The target is an 8-oxo-dGTP diphosphatase from a viral metagenome, or possibly one domain of it: MKVACGIMFDNANKILMGLRSDKGQNPNFWEFPGGKCEANETLEDCLHREWMEELNLKIKIEKLLHVSKSEDIECYFFIGKILDLGNLHVNVHQYVSFYDIEQLNQIRLFEDDRNIIPLLKN

The starting design is a 75-residue minibinder: MLTLAEIRKQATTVQMKIKYPGVADDKLRARLENLGRQAEEQGASPSLRELFDDTRDLYPAQKEVKEREEQEEQQ

The predicted pose of the binder on its target:
Amino acid sequence: MKVACGIMFDNANKILMGLRSDKGQNPNFWEFPGGKCEANETLEDCLHREWMEELNLKIKIEKLLHVSKSEDIECYFFIGKILDLGNLHVNVHQYVSFYDIEQLNQIRLFEDDRNIIPLLKN
Amino acid sequence: MLTLAEIRKQATTVQMKIKYPGVADDKLRARLENLGRQAEEQGASPSLRELFDDTRDLYPAQKEVKEREEQEEQQ
Repeated sequence: MKVACGIMFDNANKILMGLRSDKGQNPNFWEFPGGKCEANETLEDCLHREWMEELNLKIKIEKLLHVSKSEDIECYFFIGKILDLGNLHVNVHQYVSFYDIEQLNQIRLFEDDRNIIPLLKN
Repeated sequence: MLTLAEIRKQATTVQMKIKYPGVADDKLRARLENLGRQAEEQGASPSLRELFDDTRDLYPAQKEVKEREEQEEQQ
């Protein structure tokens, strides 16, 4: 299973984080938005598609930061930028918020997302 | 015998298997509890204990979603 996750900065160099729905599976954890890759798409195409579906946002992917591998699960974390926040529509999450890197240590994260924070401080 | 670093890595794997398939089963729960016992025997740090607590919290949440769906169908 391959998953694409986006670490996407706004114009103020803050990272968009999504709070998972309180009515779905795994509620009330913050996440870097993304999702499962479909069989016939690239990881970058997956990330573009997921950000459009979940947030109605166009992004510019700049680099692959990290791959978290856990048995049959591979999670790909891409760094990039949000092209235009004017189209933001929260379709899946309870809501979204923008954090600087230091603030990420203060919110409830899944461990694979929390492990990204030290990599951002370079 | 697993080190604390290996225990953390395997507990993270359990959390990811709950997160992405979205189903926590008894096999994953048993694996998590066995790792938790090993972590306590070796002196788990506060952050490692938090990982186990966060992962355990995922099981009740999935049960609540299922119960809510069943109640809505009965109305």

The site combines an acidic helical stretch of the target (E111, D112, D113), strand residues such as F29, S70 and I73, and loops bearing N26, E71, R108 and F110. The binder meets it mainly with helices 1 and 3, while helix 2 reaches target E71. All structures and binding outcomes here are predicted, not measured.

Each round makes one or more swaps in the baseline, the best binder so far.

## Round 1: D54N

Binder D54, in helix 3, rests against target F29 and forms a salt bridge with target R108. Introduced into the baseline, D54N produces no net change in predicted binding and is not kept. N54 still meets F29 and now hydrogen-bonds to R108, suggesting that a neutral polar partner is enough here.

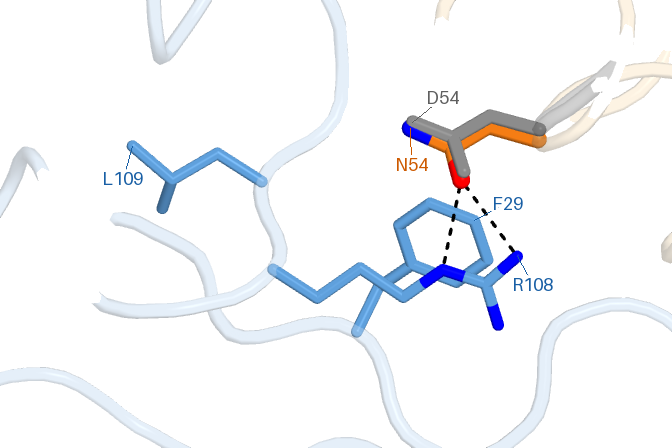
D54N beside target F29, R108 and L109, with the old side chain gray, the new one orange and target residues blue. Here and below, any dashes link polar atoms that lie close in one sampled model; the description keeps to bonds found in a majority of the models.

## Round 2: G22H/L51F

Binder G22, in a loop, makes a backbone hydrogen bond to target Q25, and L51, in helix 3, lies against target E111. Following G22H/L51F, the binder is predicted to bind far less tightly, and the pair is dropped. No reliable bound arrangement emerges. Either new ring could crowd its surroundings, and the loop may need glycine's flexibility.

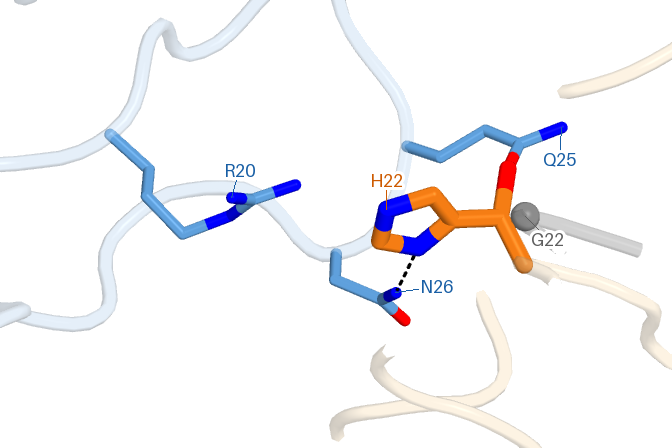
G22H with target R20, Q25 and N26.

## Round 3: I18K

Binder I18, in helix 1, only grazes target N26. The forecast for I18K is a large affinity loss, so the baseline stands. The variant cannot be placed confidently on the target. So faint a contact does not explain this, though isoleucine may support the binder's own fold.

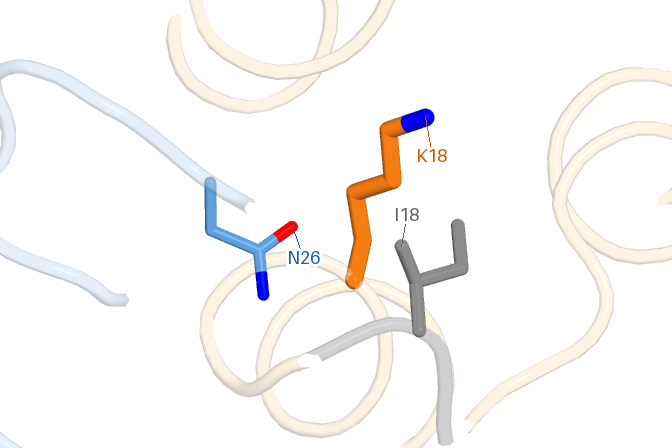
I18K laid onto the earlier design's pose, with target N26.

## Round 4: M16K/K19R

Both positions are in helix 1. Binder M16 lies against target S70 and D112, while K19 touches target F110, pairs with D113 and hydrogen-bonds through its backbone to N26. Together the swaps produce a gain in predicted binding and enter the baseline.

K16 adds a salt bridge to target D112, hydrogen bonds to S68 and S70, and packing against I73. R19 keeps the lysine's contacts and also reaches target E31. Both plausibly suit this acidic surface, but this round cannot divide the credit.

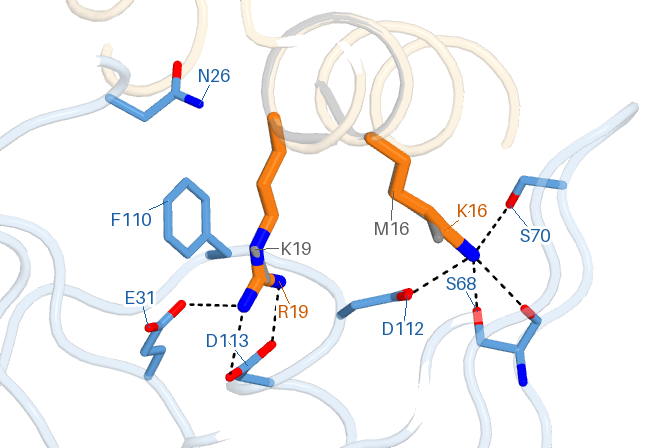
M16K/K19R among target N26, E31, S68, S70, F110, D112 and D113.

## Round 5: K17E/G22S

Binder K17, in helix 1, forms salt bridges with target E71 and D72 and leans on E71 and I73. G22 has its backbone bond to target Q25. Following K17E/G22S, binding is expected to be much weaker, and neither swap is kept. The docking becomes uncertain. Glutamate facing two acids would probably be repelled, though losing the glycine could also matter.

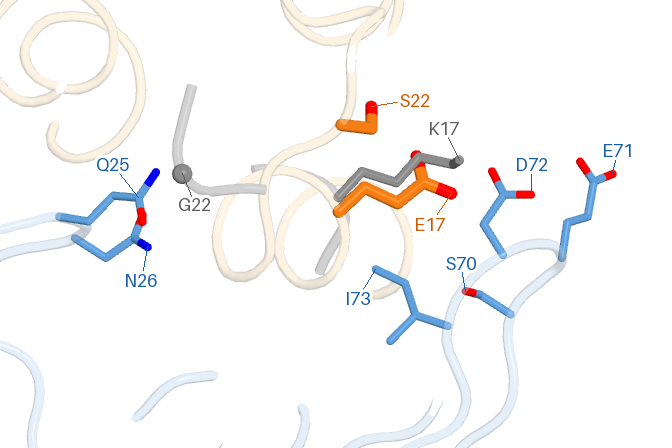
K17E/G22S with target Q25, N26, S70, E71, D72 and I73.

## Round 6: K17Q/L58V

Binder K17 pairs with target E71 and D72, and L58, in helix 3, nestles against target N26, F29 and F110. The call on K17Q/L58V is a large predicted affinity loss, leaving the baseline unchanged. Again no dependable complex appears. Glutamine gives up the positive charge and valine shortens the reach toward the aromatic rings, so either could be responsible.

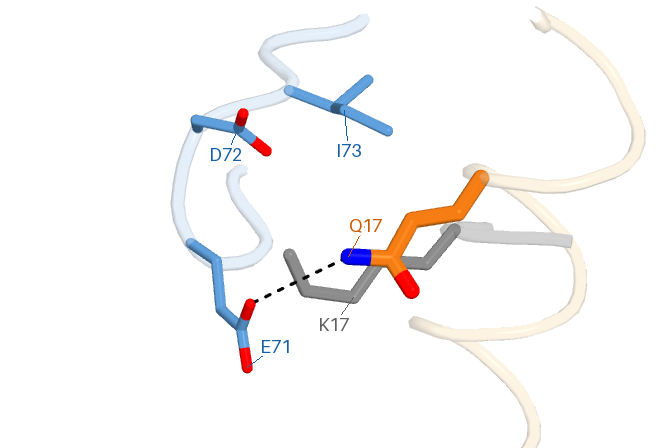
K17Q beside target E71, D72 and I73.

## Round 7: R19F

Binder R19 bridges target E31 and D113, touches F110 and bonds through its backbone to N26. Introduced into the baseline, R19F produces a large loss in predicted binding and is discarded. The variant finds no convincing placement. Phenylalanine cannot pair with the acids, and its broad, rigid ring may fit poorly where a flexible chain lay.

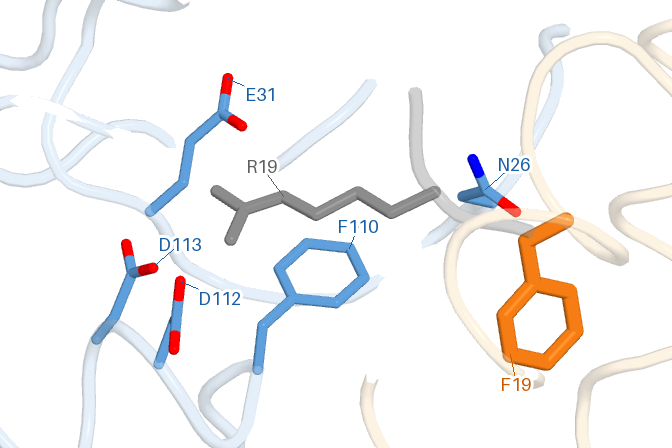
R19F laid onto the earlier design's pose, with target N26, E31, F110, D112 and D113.

## Round 8: R31N/R68E

Binder R31, in helix 2, forms a salt bridge with target E71, and binder R68, in helix 3, brushes target Q25. Following R31N/R68E, the binder is predicted to bind less tightly, so both arginines stay.

Neither new residue holds a steady contact. Binder K17 also loses its bridge to target D72 and its packing on E71 and I73, although binder D54 settles against target R108. A looser grip on the acidic loop may contribute, as may making the binder more negative near an acidic site.

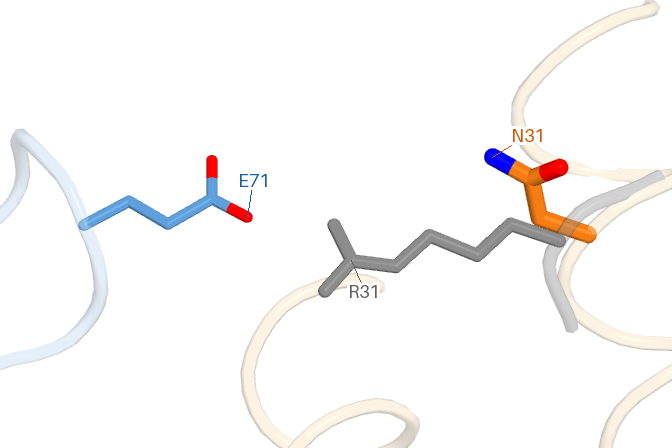
R31N beside target E71.

## Round 9: K16I

Binder K16 hydrogen-bonds to target S68 and S70, pairs with D112, and packs against S70, I73 and D112. The forecast for K16I is an affinity loss, and lysine is retained. Isoleucine preserves the packing but none of the polar bonds. This single swap suggests that lysine's charged tip contributes something that filling the space does not.

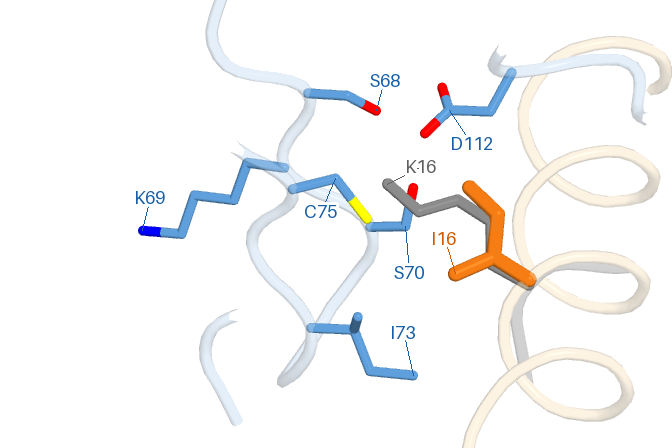
K16I with target S68, K69, S70, I73, C75 and D112.

## Round 10: P21L/D54N

Binder P21, at the end of helix 1, only skims target Q25 and K36, while D54 meets target F29 and R108. Introduced together, P21L/D54N produce a gain in predicted binding, and both are carried forward.

L21 packs against target M1 and I73, and N54 again trades the R108 salt bridge for a hydrogen bond. Binder K17 loses its packing and G22 its bond to target Q25. Since D54N alone made no difference on an earlier baseline, the new hydrophobic contact from L21 is the likelier cause.

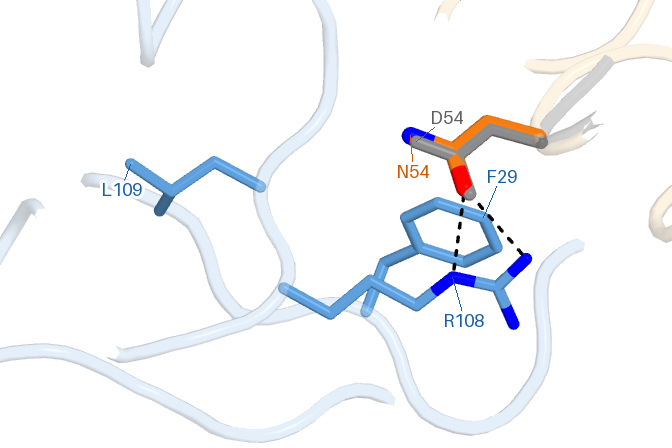
D54N beside target F29, R108 and L109.

## Round 11: N34S

Binder N34, in helix 2, has no lasting contact with the target. Following N34S, the binder is expected to bind about as tightly as the baseline, which stays. Serine makes no steady contact either. Binder R19 is no longer close to the like-charged target R20, with no evident benefit.

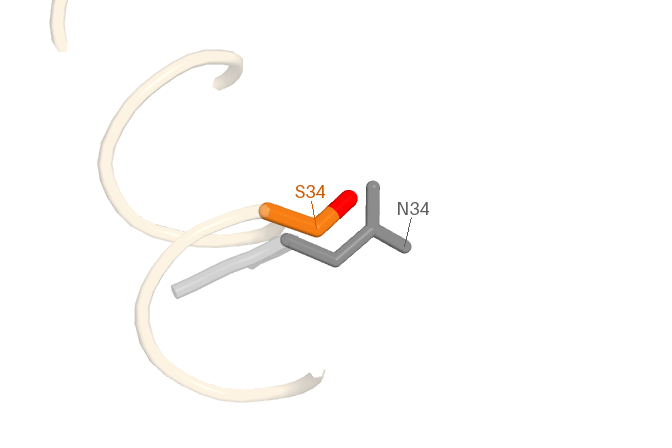
N34S, with no target residue close enough to draw.

## Round 12: Q15F/R19H

Binder Q15, in helix 1, rests on target F110 and hydrogen-bonds to the backbone of E111. R19 bridges target E31 and D113 and also meets N26 and F110. The call on Q15F/R19H is a steep fall in predicted affinity, and the pair is set aside. No trustworthy complex results. Phenylalanine has no side-chain hydrogen-bond donor, and histidine puts another ring at position 19, so either may be at fault.

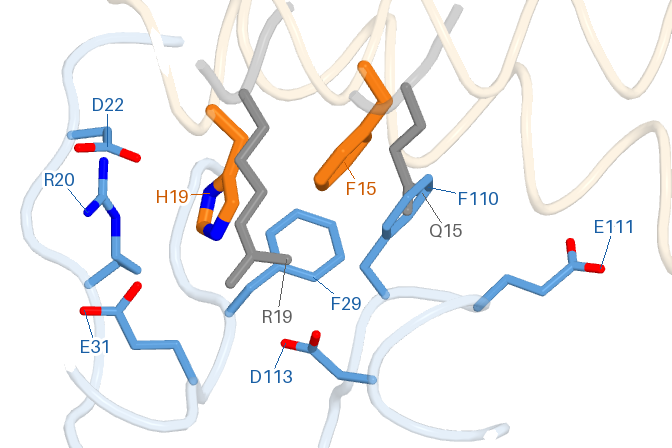
Q15F/R19H with target R20, D22, F29, E31, F110, E111 and D113.

## Round 13: Q15E/K16Q

Binder Q15 contacts target F110 and the E111 backbone, while K16 bonds to target S68, S70 and D112. Introduced into the baseline, Q15E/K16Q produce a large loss in predicted binding and are not kept.

Much of the contact survives. E15 retains glutamine's contacts and packs against target E111, while Q16 hydrogen-bonds to S70 and D112 and touches I73. However, the salt bridge and the bonds to S68 are gone. Adding a negative charge and removing a positive one beside the acidic helix probably costs more than the remaining contacts suggest.

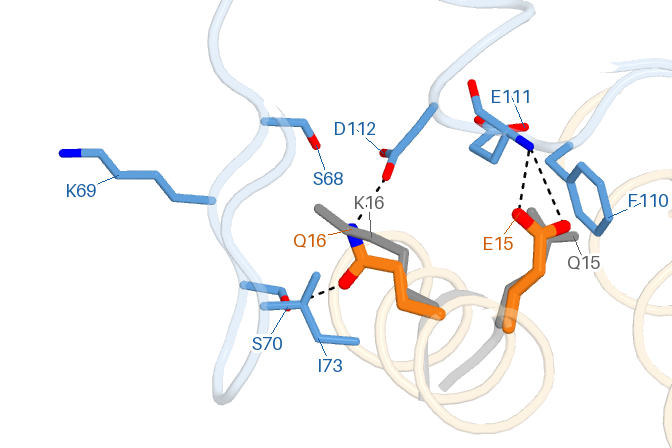
Q15E/K16Q with target S68, K69, S70, I73, F110, E111 and D112.

## Round 14: T12D

Binder T12, in helix 1, sits against target E111. Following T12D, the binder is predicted to bind less tightly, so threonine stays. The aspartate lands near target D112, and binder K16 loses its packing there and its bond to the target S68 backbone. Repulsion between the acids likely unsettles the neighboring lysine.

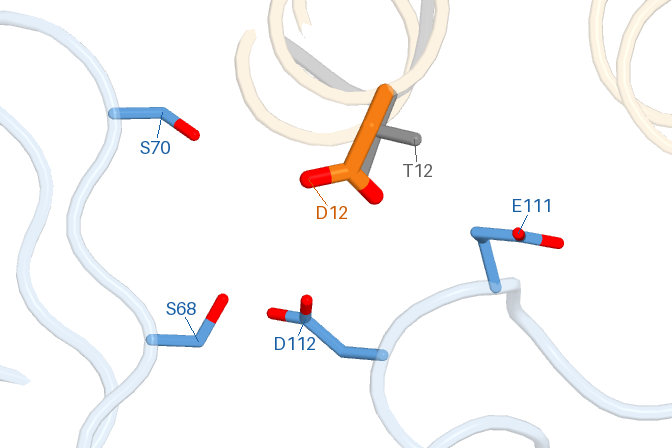
T12D with target S68, S70, E111 and D112.

## Round 15: R19P/L21I

Binder R19 engages target N26, E31, F110 and D113, and L21 covers target M1 and I73. The forecast for R19P/L21I is a large affinity loss, and the baseline holds. The bound arrangement is left unresolved. Proline lacks a backbone NH and could distort helix 1, although isoleucine's different branching cannot be ruled out.

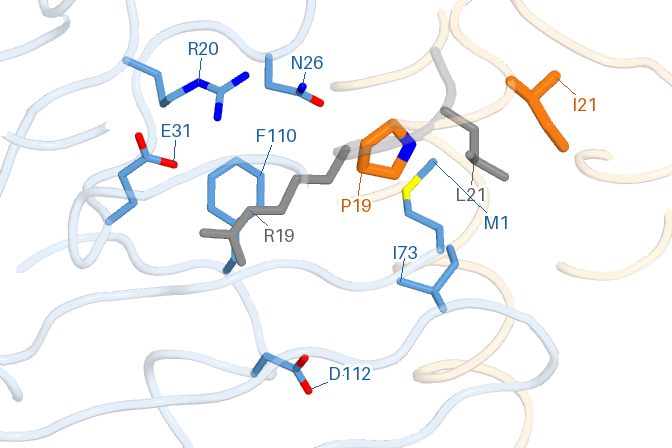
R19P/L21I laid onto the earlier design's pose, with target M1, R20, N26, E31, I73, F110 and D112.

## Round 16: D53E

Binder D53, in helix 3, makes only glancing contact with target R108. Introduced into the baseline, D53E leaves predicted binding about the same and is not adopted. Glutamate stays just as peripheral, so its extra length apparently gains nothing.

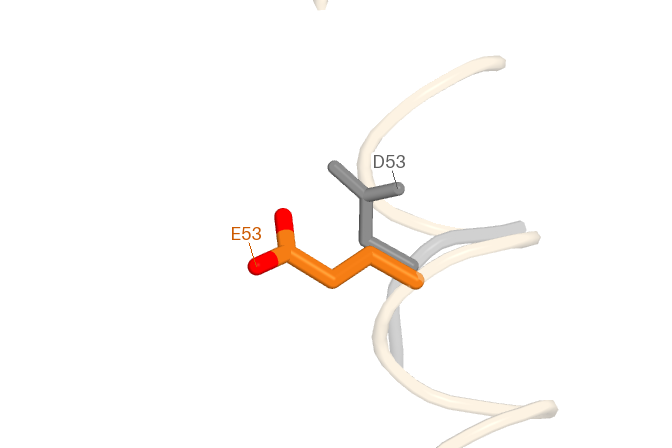
D53E, with no target residue close enough to draw.

## Round 17: P60A

Binder P60, in helix 3, has no steady contact with the target. Following P60A, the binder is predicted to bind more tightly, and the swap joins the baseline.

Alanine makes no steady contact either. Packing is lost between binder Q15 and target F110 and between binder D57 and target R108. Binder R19 is no longer near target R20, but that brought no gain in round 11. The contacts do not explain the result, though removing proline may steady the helix that presents N54, D57 and L58.

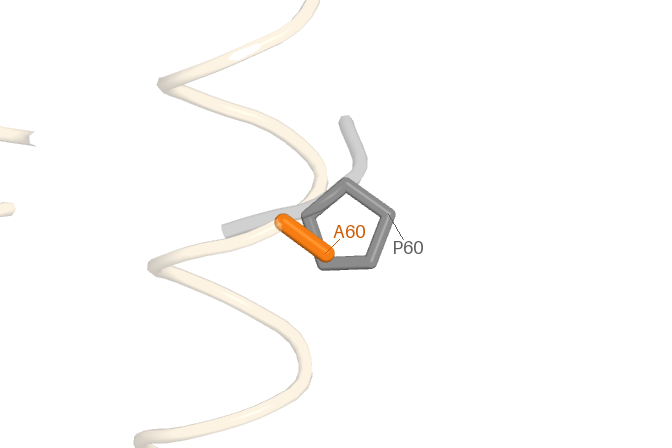
P60A, with no target residue close enough to draw.

## Round 18: A44G/E73R

Neither binder A44, in a loop, nor binder E73, in helix 3, holds a contact with the target. The call on A44G/E73R is little change in predicted affinity, so neither is kept. Both new residues stay off the interface, suggesting that added positive charge does little this far from the target's acids.

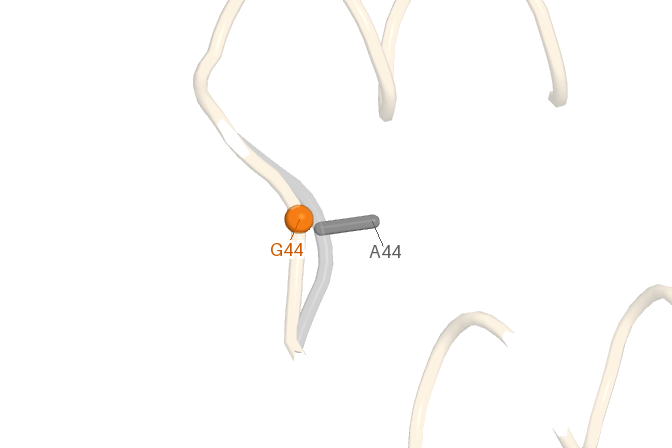
A44G, with no target residue close enough to draw.

## Round 19: R19I/R31W

Binder R19 bridges target E31 and D113 and contacts N26 and F110, while binder R31 pairs with target E71. Introduced into the baseline, R19I/R31W produce no net change in predicted binding, and the baseline stands.

I19 keeps only the packing on target F110, and W31 hardly reaches E71. The contacts do not explain why losing these salt bridges costs so little, and the swaps may offset each other. Still, charge looks dispensable at both positions, which points toward shape as the trouble with R19F.

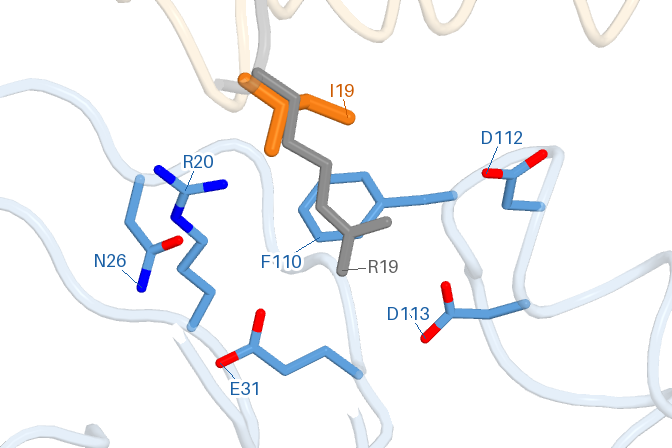
R19I with target R20, N26, E31, F110, D112 and D113.

## The resulting design

The best design is the round 17 baseline, carrying M16K/K19R/P21L/D54N/P60A: MLTLAEIRKQATTVQKKIRYLGVADDKLRARLENLGRQAEEQGASPSLRELFDNTRDLYAAQKEVKEREEQEEQQ

It is predicted to bind far better than the starting design, with a confidently modelled interface.

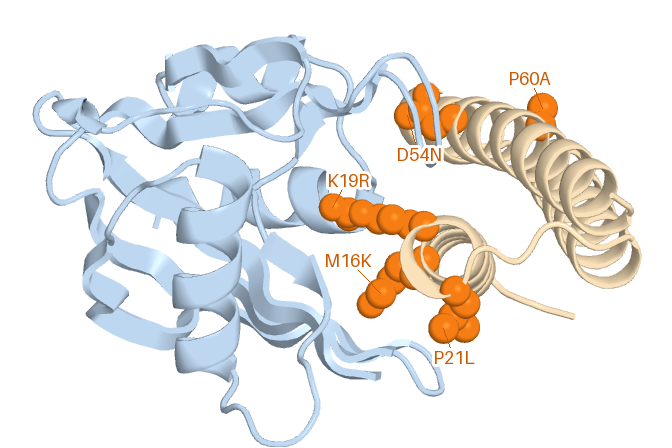
The final complex, with the target pale blue, the binder pale orange and side chains that differ from the start as orange spheres.

The predictions favor a helix 1 that answers the target's acids with positive or neutral side chains. The clearest case is lysine at binder position 16, bonding to target S68, S70 and D112. Binder R8 and K17 pair with target E111 and E71, while T12 and Q15 provide neutral contacts at E111, though of these only T12 was changed alone. Position 19 accepts arginine, lysine or, alongside R31W, isoleucine, each touching target F110.

Hydrophobic side chains complete the modelled interface: binder Y20 and L21 over target M1, V3, I73 and C75, and binder L58 against target F29 and F110. Position 54 takes aspartate or asparagine opposite target R108, and helix 3 does better with alanine than proline at 60.

The predictions argue against aspartate at binder position 12, lysine at 18, isoleucine at 16 and phenylalanine at 19. With less certainty, because these swaps came in pairs, they also disfavor acids at 15 and 17, histidine or proline at 19, and replacing G22.